Mutating an antibody Fv against a bacterial DUF2203 family protein

The target was a bacterial DUF2203 family protein: MPRRHFTPKQANRTLPLVRRIAADILAAGDELRSLGETPPAESVQALRQRIRDLMDELESIGCSWRDWDFETGLVDFPARIDGRPVLLCWRSDEETITWYHTPEGGYAARRPIPADLL

The starting Fv, numbered sequentially along each chain, was: VH: QVQLPESGPRLVKPSETLSLTCSVSGESINLLGRHYTWIRQHPGKGLEWIGNINVLDMTAYSPSLKTRLTISIDTSKNQFYLRLNSATAADTAVYYCARMIRVTKKGLKIPEADPVWGQGTTVTVSS VL: DIVMTQSPLSLPVTPGEPASISCRSSQSSPEEKAPKYLDWYLQKPGQSPQLLIYLVSKRASGVPDRFSGSGSGTYFTLKISRVEAEDVGVYYCMQDLNDFFTFGQGTKVEIK

Computed backbone of the complex, before any changes:
């Protein structure tokens, strides 16, 4: 399916919704961790399904969950800067979306979004 | 005590699918933060990362293999799998599965135990 | 495309002498306080690889003090203060960036 692309302003306007979904994902992750090393199978499956449904909700908005640690929440938004495809990068402890990276460089290579685009 | 034996056919014909299973024992794959990984080593060469998967079916694939590659997980069997379509002689290698560590953005090592590698299985792609 | 470049590729050593292996990443992280994800592995002859160092400088469980790691930015070093015969094998640096792993090409350490 064609991917939605965001401007930085559009991504920041969606952030109130995205923030709520991210908080729910992190809360479900905390619950899953609280079950310990030998958790009940049904509890694990229910929490996995809830997290998957929430991640799918992000995809339906056009963005993607990127935090494999489930500690801080990391969400990427497809965008273009200077005509090139990039990903706007939001970490859930950040007030707004102000970083971006290339698909190849990922989170580790993120840079500030030029101020005139915010 | 944690073990990750690899299994699957050791001989694969060109154009067919290379399929391997990693059976995890001594730990559950149902926990967050664990990376389950495929790595290969061509004869006389270095290590090449193939891809990662976690309990939520999140995957990361080597760009050079991405178009032919599927990694999947079955949490009920405590197993994860490698499928590499359209095999060629260049895919001949020792294949390892591993449970890797990750350091979180807050500096936490997950899991606390060191990574565990399987013993490796040789797959030959030949007529 | 992240590339990890090791030097040297072959390192003959005399037991008791120090050894040093370098690893350079083609990518740096502009975010100053982000953790640096750089690991070192040793693959002894006939064995699966084993972790020596993670987070640039932290020793894995059971790894002797003669192994140390350092570095920042794109340049990282593994040092062995006094090489022992059991230290032979191929050493790999590995970087975990965004759940993508990249190995260096390996450095073969052998007794001369």
């Amino acid at each position: 399916m064609p991917r939605r692309h965001f401007t930085p302003k559009q991504a920041n306007r969606t952030l109130p919704l995205v923030r709520r979904i991210a908080a729910d994902i992190l809360a479900a992750g905390d619950e899953l961790r609280s079950l310990g090393e030998t958790p009940p199978a049904e509890s694990v499956q229910a929490l996995r399904q809830r997290i998957r449904d929430l991640m799918d909700e992000l995809e339906s908005i056009g963005c993607s969950w990127r935090d494999w640690d489930f500690e801080t929440g990391l969400v990427d938004f497809p965008a273009r800067i200077d005509g090139r495809p990039v990903l706007l990068c939001w970490r859930s402890d950040e007030e707004t979306i102000t970083w971006y990276h290339t698909p190849e460089g990922g989170y580790a290579a993120r840079r500030p979004i030029p101020a005139d685009l915010l | 005590q944690v073990q990750l034996p690899e299994s699957g056919p050791r001989l694969v014909k060109p154009s067919e699918t290379l399929s391997l299973t990693c059976s995890v024992s001594g730990e559950s794959i149902n926990l967050l933060g664990r990376h389950y990984t495929w790595i290969r080593q061509h004869p006389g060469k270095g290590l090449e990362w193939i891809g990662n998967i976690n309990v939520l079916d999140m995957t990361a694939y080597s760009p050079s293999l991405k178009t032919r590659l599927t990694i999947s997980i079955d949490t009920s069997k405590n197993q994860f799998y490698l499928r590499l379509n359209s095999a060629t002689a260049a895919d001949t290698a020792v294949y390892y599965c591993a449970r890797m560590i990750r350091v979180t953005k807050k500096g936490l090592k997950i899991p606390e135990a060191d990574p565990v590698w399987g013993q490796g299985t040789t797959v030959t792609v030949s007529s | 495309d992240i590339v990890m470049t090791q030097s040297p590729l072959s390192l003959p050593v005399t037991p008791g002498e120090p050894a040093s292996i370098s690893c350079r990443s083609s990518q740096s992280s502009p975010e100053e306080k982000a953790p640096k994800y750089l690991d070192w592995y040793l693959q002894k002859p006939g064995q699966s690889p084993q972790l020596l160092i993670y987070l640039v400088s932290k020793r894995a469980s059971g790894v002797p003090d003669r192994f140390s790691g350092s570095g920042s930015g794109t340049y990282f070093t593994l040092k062995i203060s006094r090489v022992e015969a059991e230290d032979v094998g191929v050493y790999y640096c590995m970087q975990d960036l965004n759940d993508f792993f990249t190995f260096g090409q390996g450095t073969k350490v052998e007794i001369k």

All structures and outcomes here were computed rather than measured, so every statement about binding is a prediction.

The first candidate changed heavy leucine 56 to valine in CDR-H2 and heavy lysine 105 to isoleucine in CDR-H3. The leucine had rested against target Arg48, Ile51 and Phe70, while the lysine only brushed the area around target Asp67 and Asp69. The predicted effect was neutral, so the starting design remained the incumbent, the best design so far. Valine still reached target Ile51 and Phe70, and isoleucine made no lasting contact. A smaller hydrophobic side chain apparently sufficed at heavy position 56.

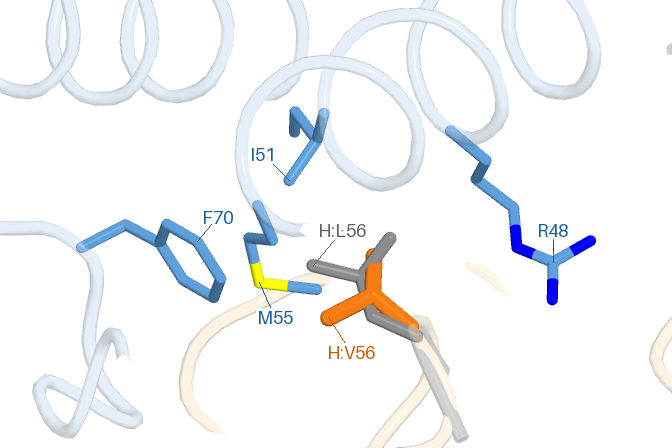
Heavy leucine 56 to valine, with the old side chain in gray, the new one in orange, and target Arg48, Ile51, Met55 and Phe70 in blue. Only one of the repeated predictions is pictured each time, with dashes for its possible hydrogen bonds; the discussion ignores those that don't recur across predictions.

The second candidate changed heavy isoleucine 53 to tryptophan and heavy valine 55 to tyrosine, both in CDR-H2. The isoleucine had grazed target Trp68, and the valine lay against target Arg48 with a backbone hydrogen bond. This pair had a strongly negative predicted effect. Tyrosine kept that bond and reached target Leu32, but tryptophan found no steady partner. The pose shifted, and heavy Leu32 lost target Gly29 and Phe70. One or both rings were probably too bulky for the original fit.

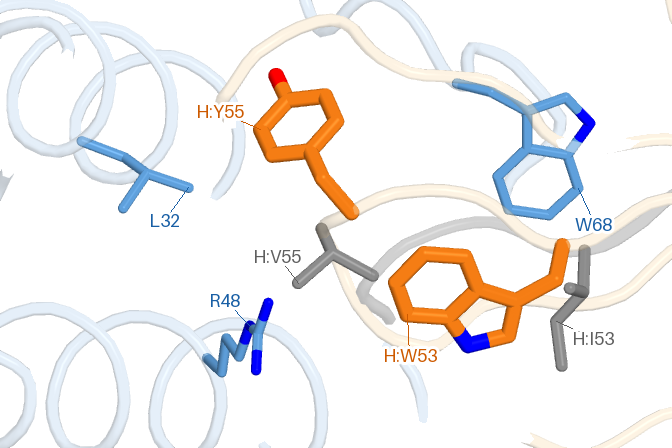
Heavy valine 55 to tyrosine and isoleucine 53 to tryptophan, with target Leu32, Arg48 and Trp68.

Next came heavy leucine 31 to glycine, removing a CDR-H1 side chain that touched target Glu37. The predicted effect was negligible, and the leucine stayed. Glycine made no stable contact, which suggested that a leucine against this charged loop residue had contributed little.

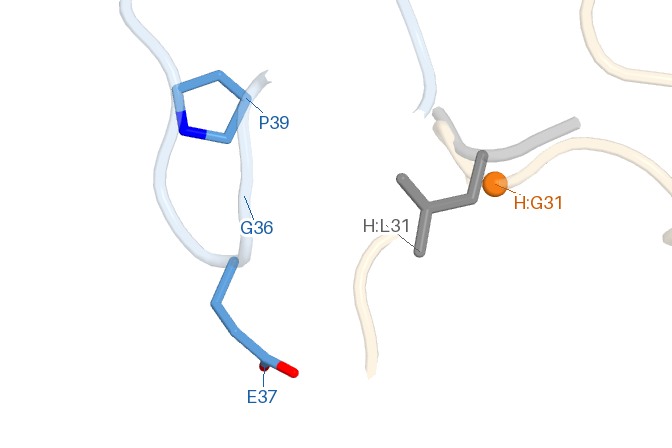
Heavy leucine 31 to glycine, with target Gly36, Glu37 and Pro39.

The fourth candidate combined heavy leucine 56 to aspartate with heavy leucine 108 to arginine. The former had contacted target Arg48, Ile51 and Phe70, while the latter, in CDR-H3, had no regular partner. Here the predicted effect was negative. Aspartate formed a salt bridge with target Arg48 but gave up Ile51, and heavy Val55 lost its backbone hydrogen bond. Arginine paired with target Glu71 while approaching the like charge of target Arg33. Placing a carboxylate in a hydrophobic patch plausibly cost more than the salt bridges repaid, though neither mutation was tested alone.

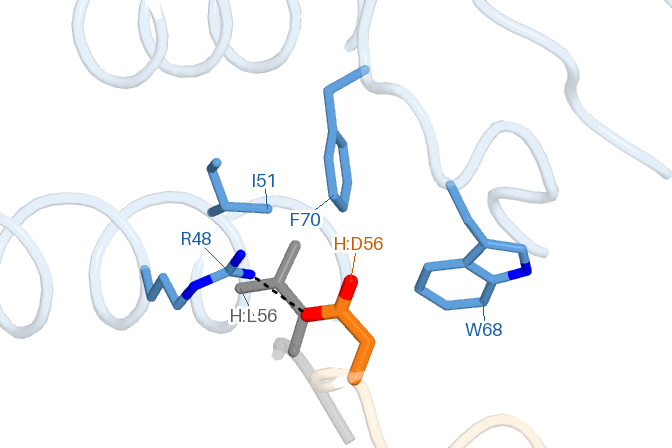
Heavy leucine 56 to aspartate, with target Arg48, Ile51, Trp68 and Phe70.

The fifth candidate changed heavy asparagine 30 to leucine and heavy leucine 108 to lysine. The asparagine, in CDR-H1, had leaned on Val44 in a target helix, and the leucine had no consistent contact. The predicted effect was positive, and both mutations entered the incumbent. Heavy Leu30 met the same valine, while heavy Lys108 stayed unengaged. Leucine likely suited that nonpolar partner better than an amide did, but the lysine could also have helped by replacing an unused hydrophobic side chain.

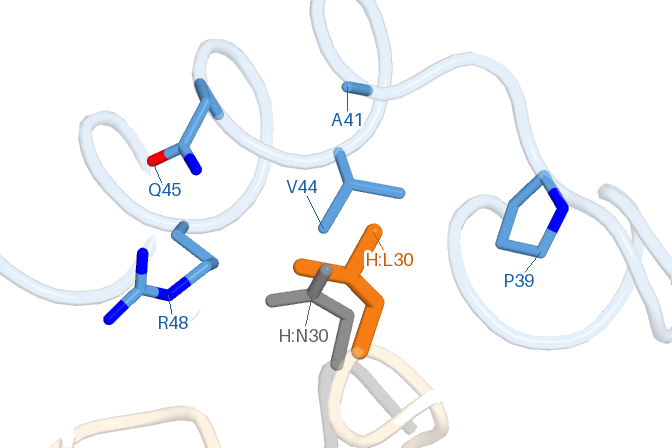
Heavy asparagine 30 to leucine, with target Val44 and nearby Pro39, Ala41, Gln45 and Arg48.

Heavy arginine 34 to proline in CDR-H1 was then paired with heavy threonine 59 to alanine in CDR-H2. In the incumbent, the arginine had no steady contact and the threonine skimmed target Trp68. Together they had a negative predicted effect. Neither replacement added a contact, while heavy Leu30 lost target Val44 and light Asn98 stopped resting on target Tyr107. Proline restricts the backbone and may have distorted CDR-H1, although the alanine could not be ruled out.

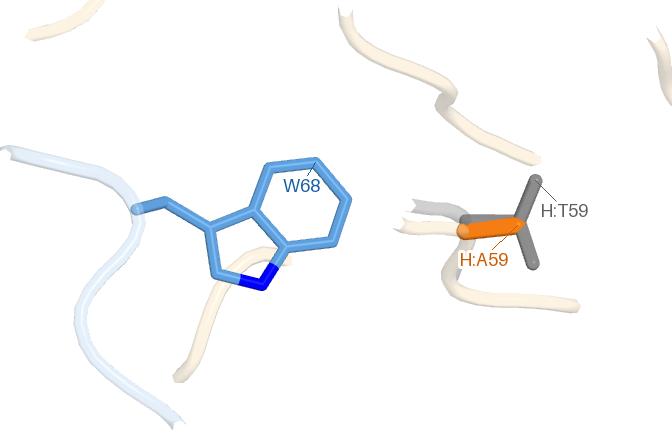
Heavy threonine 59 to alanine, with target Trp68.

The seventh candidate changed light asparagine 98 to glutamine in CDR-L3. The asparagine had hydrogen-bonded to the target backbone at Gly105, Tyr107 and Ala108. The predicted effect came out neutral, leaving the incumbent in place. The longer amide bonded instead to target Asp67 and the backbone of target Arg66, and touched target Leu74. One polar network seemed to have been traded for another of similar worth.

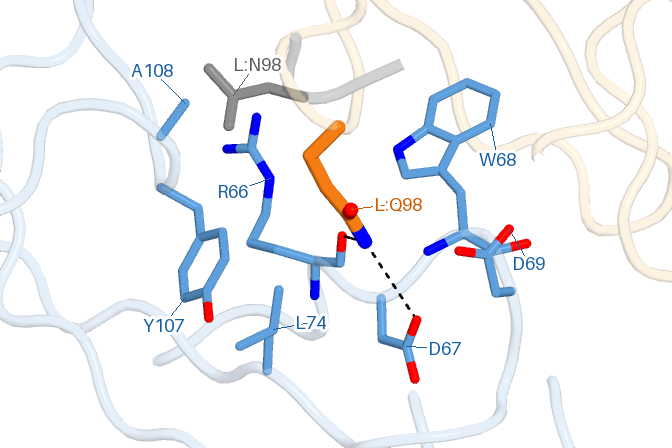
Light asparagine 98 to glutamine, with target residues including Arg66, Asp67, Leu74, Tyr107 and Ala108.

The eighth candidate changed heavy leucine 32 to glutamine. This CDR-H1 leucine had nestled among target Gly29, Leu32 and Phe70. The predicted effect was large and negative. Glutamine touched target Leu32 and Arg33 but no longer Gly29 or Phe70. Since the mutation stood alone, it was good evidence that this spot, between a target helix and an aromatic loop residue, favored a hydrophobic side chain over a polar one of similar size.

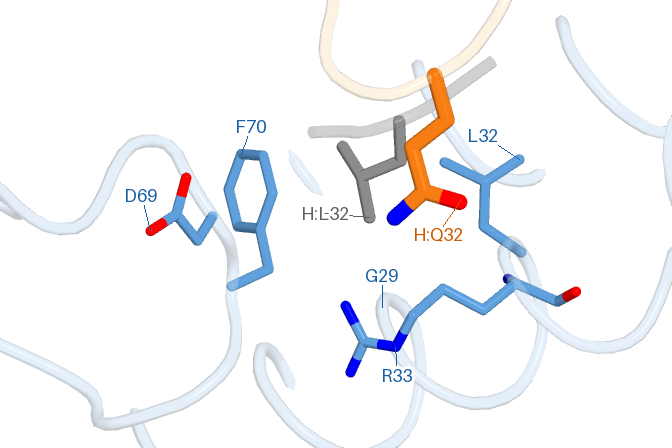
Heavy leucine 32 to glutamine, with target Gly29, Leu32, Arg33, Asp69 and Phe70.

Another candidate joined heavy lysine 108 to arginine with light serine 29 to isoleucine. The lysine had no stable partner, and the serine, in CDR-L1, made only glancing contact with target Ala108. With a neutral predicted effect, neither was kept. Isoleucine did not engage the target, while arginine again bridged to target Glu71 close to target Arg33, so attraction and repulsion may have cancelled.

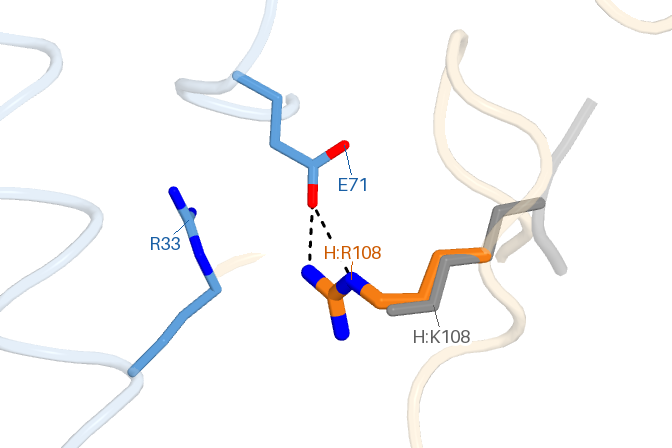
Heavy lysine 108 to arginine, with target Arg33 and Glu71.

The tenth candidate changed heavy arginine 102 to threonine in CDR-H3, where the arginine had only brushed target Trp68 and Asp69. Its predicted effect was positive, making it the incumbent. Threonine settled against target Asp69, and the light chain gained contacts with target Arg66, Trp99 and Arg111, although some others went, including the hydrogen bond from heavy Thr104 to target Glu71. A compact residue probably fitted this target loop better than a long one that had formed no salt bridge.

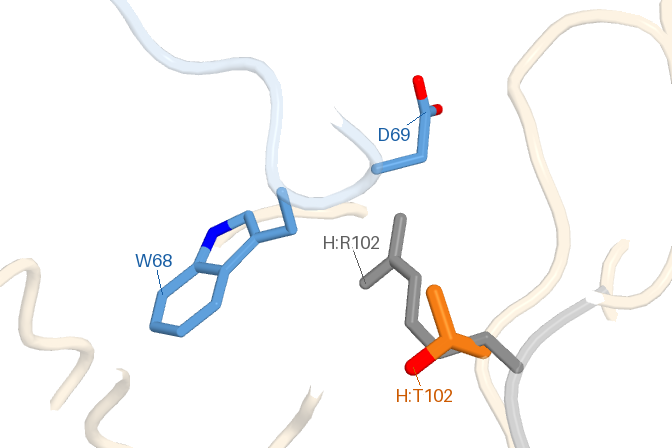
Heavy arginine 102 to threonine, with target Trp68 and Asp69.

Heavy asparagine 54 to aspartate followed, at a CDR-H2 position lying against target Trp68. The predicted effect proved strongly negative. Aspartate still touched the tryptophan, but heavy Leu56 lost target Met55 and heavy Thr102 lost target Asp69. The two side chains have nearly the same shape, so charge was the likely cause. A carboxylate is costly to strip of water, and this tryptophan sat between target Asp67 and Asp69 in an already acidic loop.

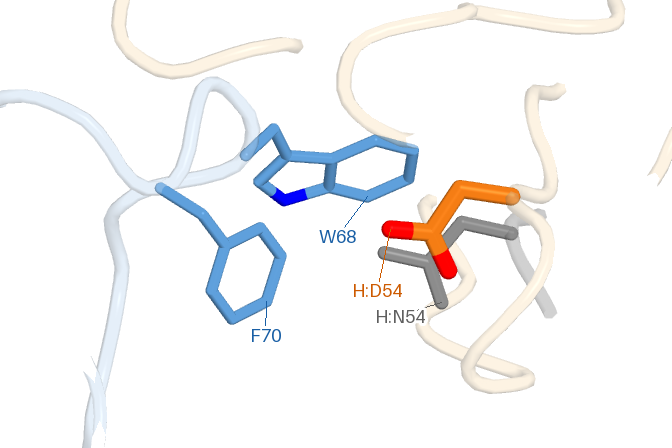
Heavy asparagine 54 to aspartate, with target Trp68 and Phe70.

The twelfth candidate changed heavy leucine 56 to methionine and light leucine 97 to proline. The heavy leucine now contacted target Arg48, Ile51, Arg52, Met55 and Phe70, while the light one, in CDR-L3, skirted target Gly105 through Ala108. There was essentially no predicted effect, and the incumbent stood. Methionine retained target Arg48, Ile51 and Phe70, and proline grazed target Ala108. As with valine, keeping this patch covered by a nonpolar group appeared to be enough.

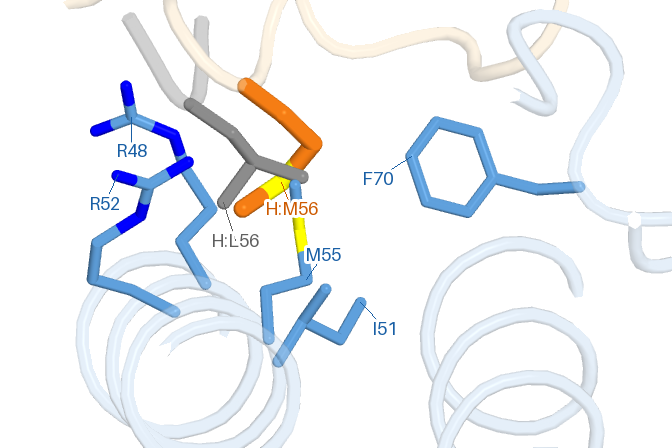
Heavy leucine 56 to methionine, with target Arg48, Ile51, Arg52, Met55 and Phe70.

The next pair was heavy glycine 33 to asparagine in CDR-H1 and light glutamate 31 to tyrosine in CDR-L1. The glycine had marginal contact with target Trp68 and Asp69. The glutamate formed salt bridges with target Arg91 and Arg110 and touched Trp99, though it lay near target Glu94. A negative predicted effect resulted. Asparagine reached target Asp69 as heavy Thr102 lost it, and tyrosine lay against target Trp99, Arg111 and Pro112. Losing the salt bridges was a plausible cause, as was crowding where the glycine had been.

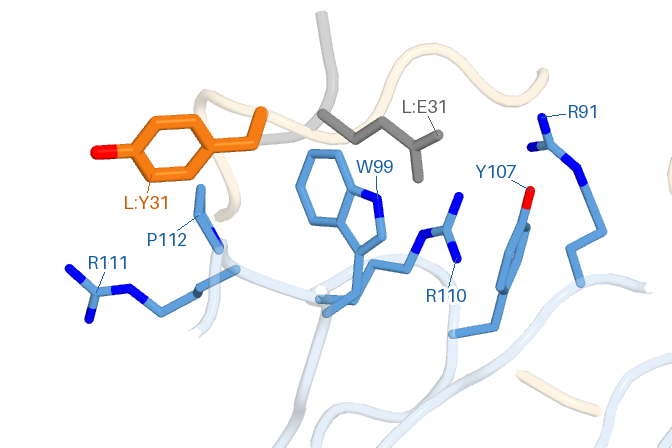
Light glutamate 31 to tyrosine, with target residues including Arg91, Trp99, Arg110, Arg111 and Pro112.

The fourteenth candidate changed heavy isoleucine 53 to threonine and heavy threonine 104 to asparagine. The isoleucine had scarcely met target Trp68, while the CDR-H3 threonine sat against target Asp69 and Glu71. The predicted effect was negative. Asparagine hydrogen-bonded to target Glu71 and heavy Thr53 remained peripheral, but heavy Leu56, Met58 and Thr102 each lost a contact. Heavy Ile53 may have supported the shape of CDR-H2, which would also fit the tryptophan result, though it was never mutated alone.

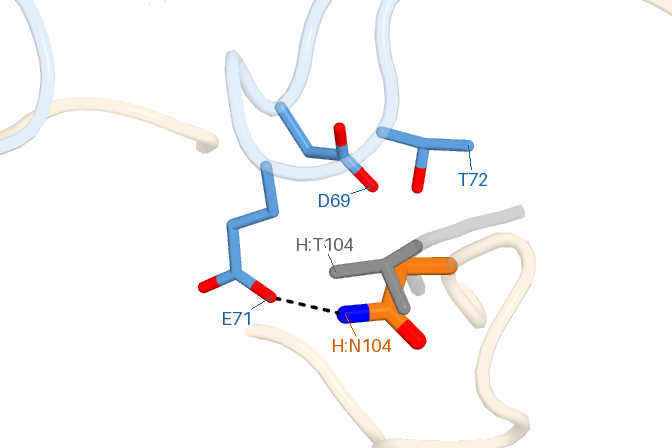
Heavy threonine 104 to asparagine, with target Asp69, Glu71 and Thr72.

Heavy valine 55 to leucine was then combined with heavy lysine 106 to arginine. The valine had both leaned on target Arg48 and made a backbone hydrogen bond to it, while the CDR-H3 lysine faintly touched target Thr72 and Asp93. For this pair the predicted effect was positive, and both mutations were carried forward. Leucine kept only the backbone bond, and arginine formed a salt bridge with target Glu71. Further bridges linked heavy Asp57 to target Arg48 and heavy Lys105 to target Asp67. Better charge pairing likely helped, but the credit could not be divided between the mutations.

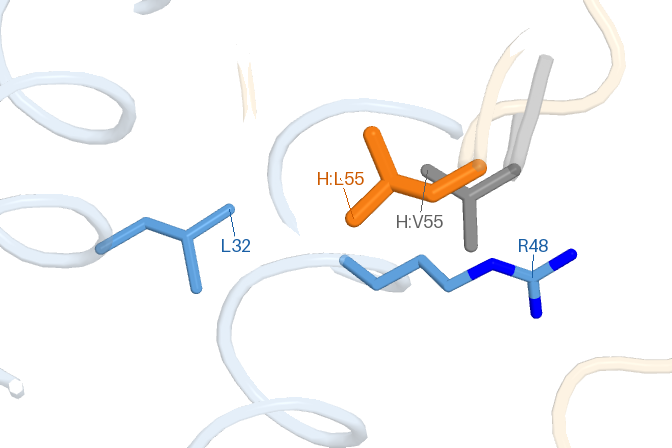
Heavy valine 55 to leucine, with target Leu32 and Arg48.

The sixteenth candidate changed heavy leucine 55 to isoleucine, at the residue whose backbone bonded to target Arg48. The predicted effect was neutral, so leucine remained. The bond persisted, and heavy Leu30 picked up target Ala41. A contact made through the backbone presumably depended little on how the side chain branched.

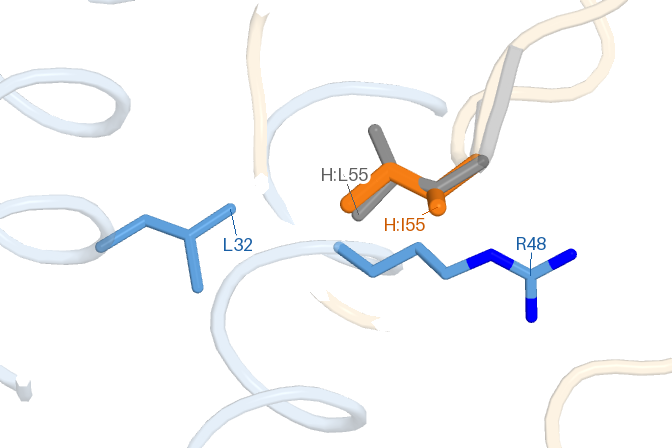
Heavy leucine 55 to isoleucine, with target Leu32 and Arg48.

The best design overall was the fifteenth candidate, whose predicted effect relative to the start was strongly positive. All its mutations were in the heavy chain: asparagine 30 to leucine, valine 55 to leucine, arginine 102 to threonine, lysine 106 to arginine and leucine 108 to lysine.

Its sequence was: VH: QVQLPESGPRLVKPSETLSLTCSVSGESILLLGRHYTWIRQHPGKGLEWIGNINLLDMTAYSPSLKTRLTISIDTSKNQFYLRLNSATAADTAVYYCARMITVTKRGKKIPEADPVWGQGTTVTVSS VL: DIVMTQSPLSLPVTPGEPASISCRSSQSSPEEKAPKYLDWYLQKPGQSPQLLIYLVSKRASGVPDRFSGSGSGTYFTLKISRVEAEDVGVYYCMQDLNDFFTFGQGTKVEIK

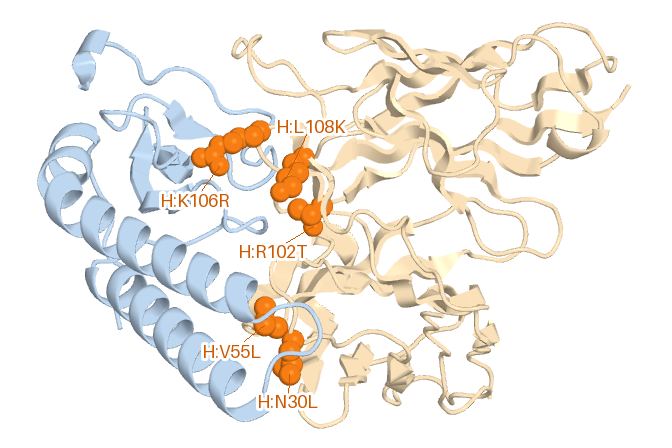
The whole final complex, with the target in pale blue, the binder in pale orange and the side chains that differ from the start as orange spheres.

The predictions favored nonpolar side chains facing the target's helices and Phe70. The clearest case was leucine at heavy 32. Heavy 56 accepted leucine, valine or methionine, heavy 55 accepted leucine or isoleucine, and heavy Leu30 covered target Val44. Target Trp68 was surrounded by heavy His35, Asn52, Asn54 and Met58, with a neutral amide much preferred to an acid at heavy 54.

Along the target's acidic loop, from Asp67 to Glu71, the predictions favored a compact threonine at heavy 102, and the best model added a hydrogen bond from heavy Thr104 and salt bridges from heavy Lys105 and Arg106. Its acidic residues faced arginines: heavy Asp57 met target Arg48, light Asp99 met target Arg66, and light Glu31 met target Arg91 and Arg110.

The predictions argued most firmly against glutamine at heavy 32 and aspartate at heavy 54. On the weaker evidence of paired mutations, they also discouraged aspartate at heavy 56, large aromatics at heavy 53 and 55, proline at heavy 34, and giving up the salt bridges of light Glu31.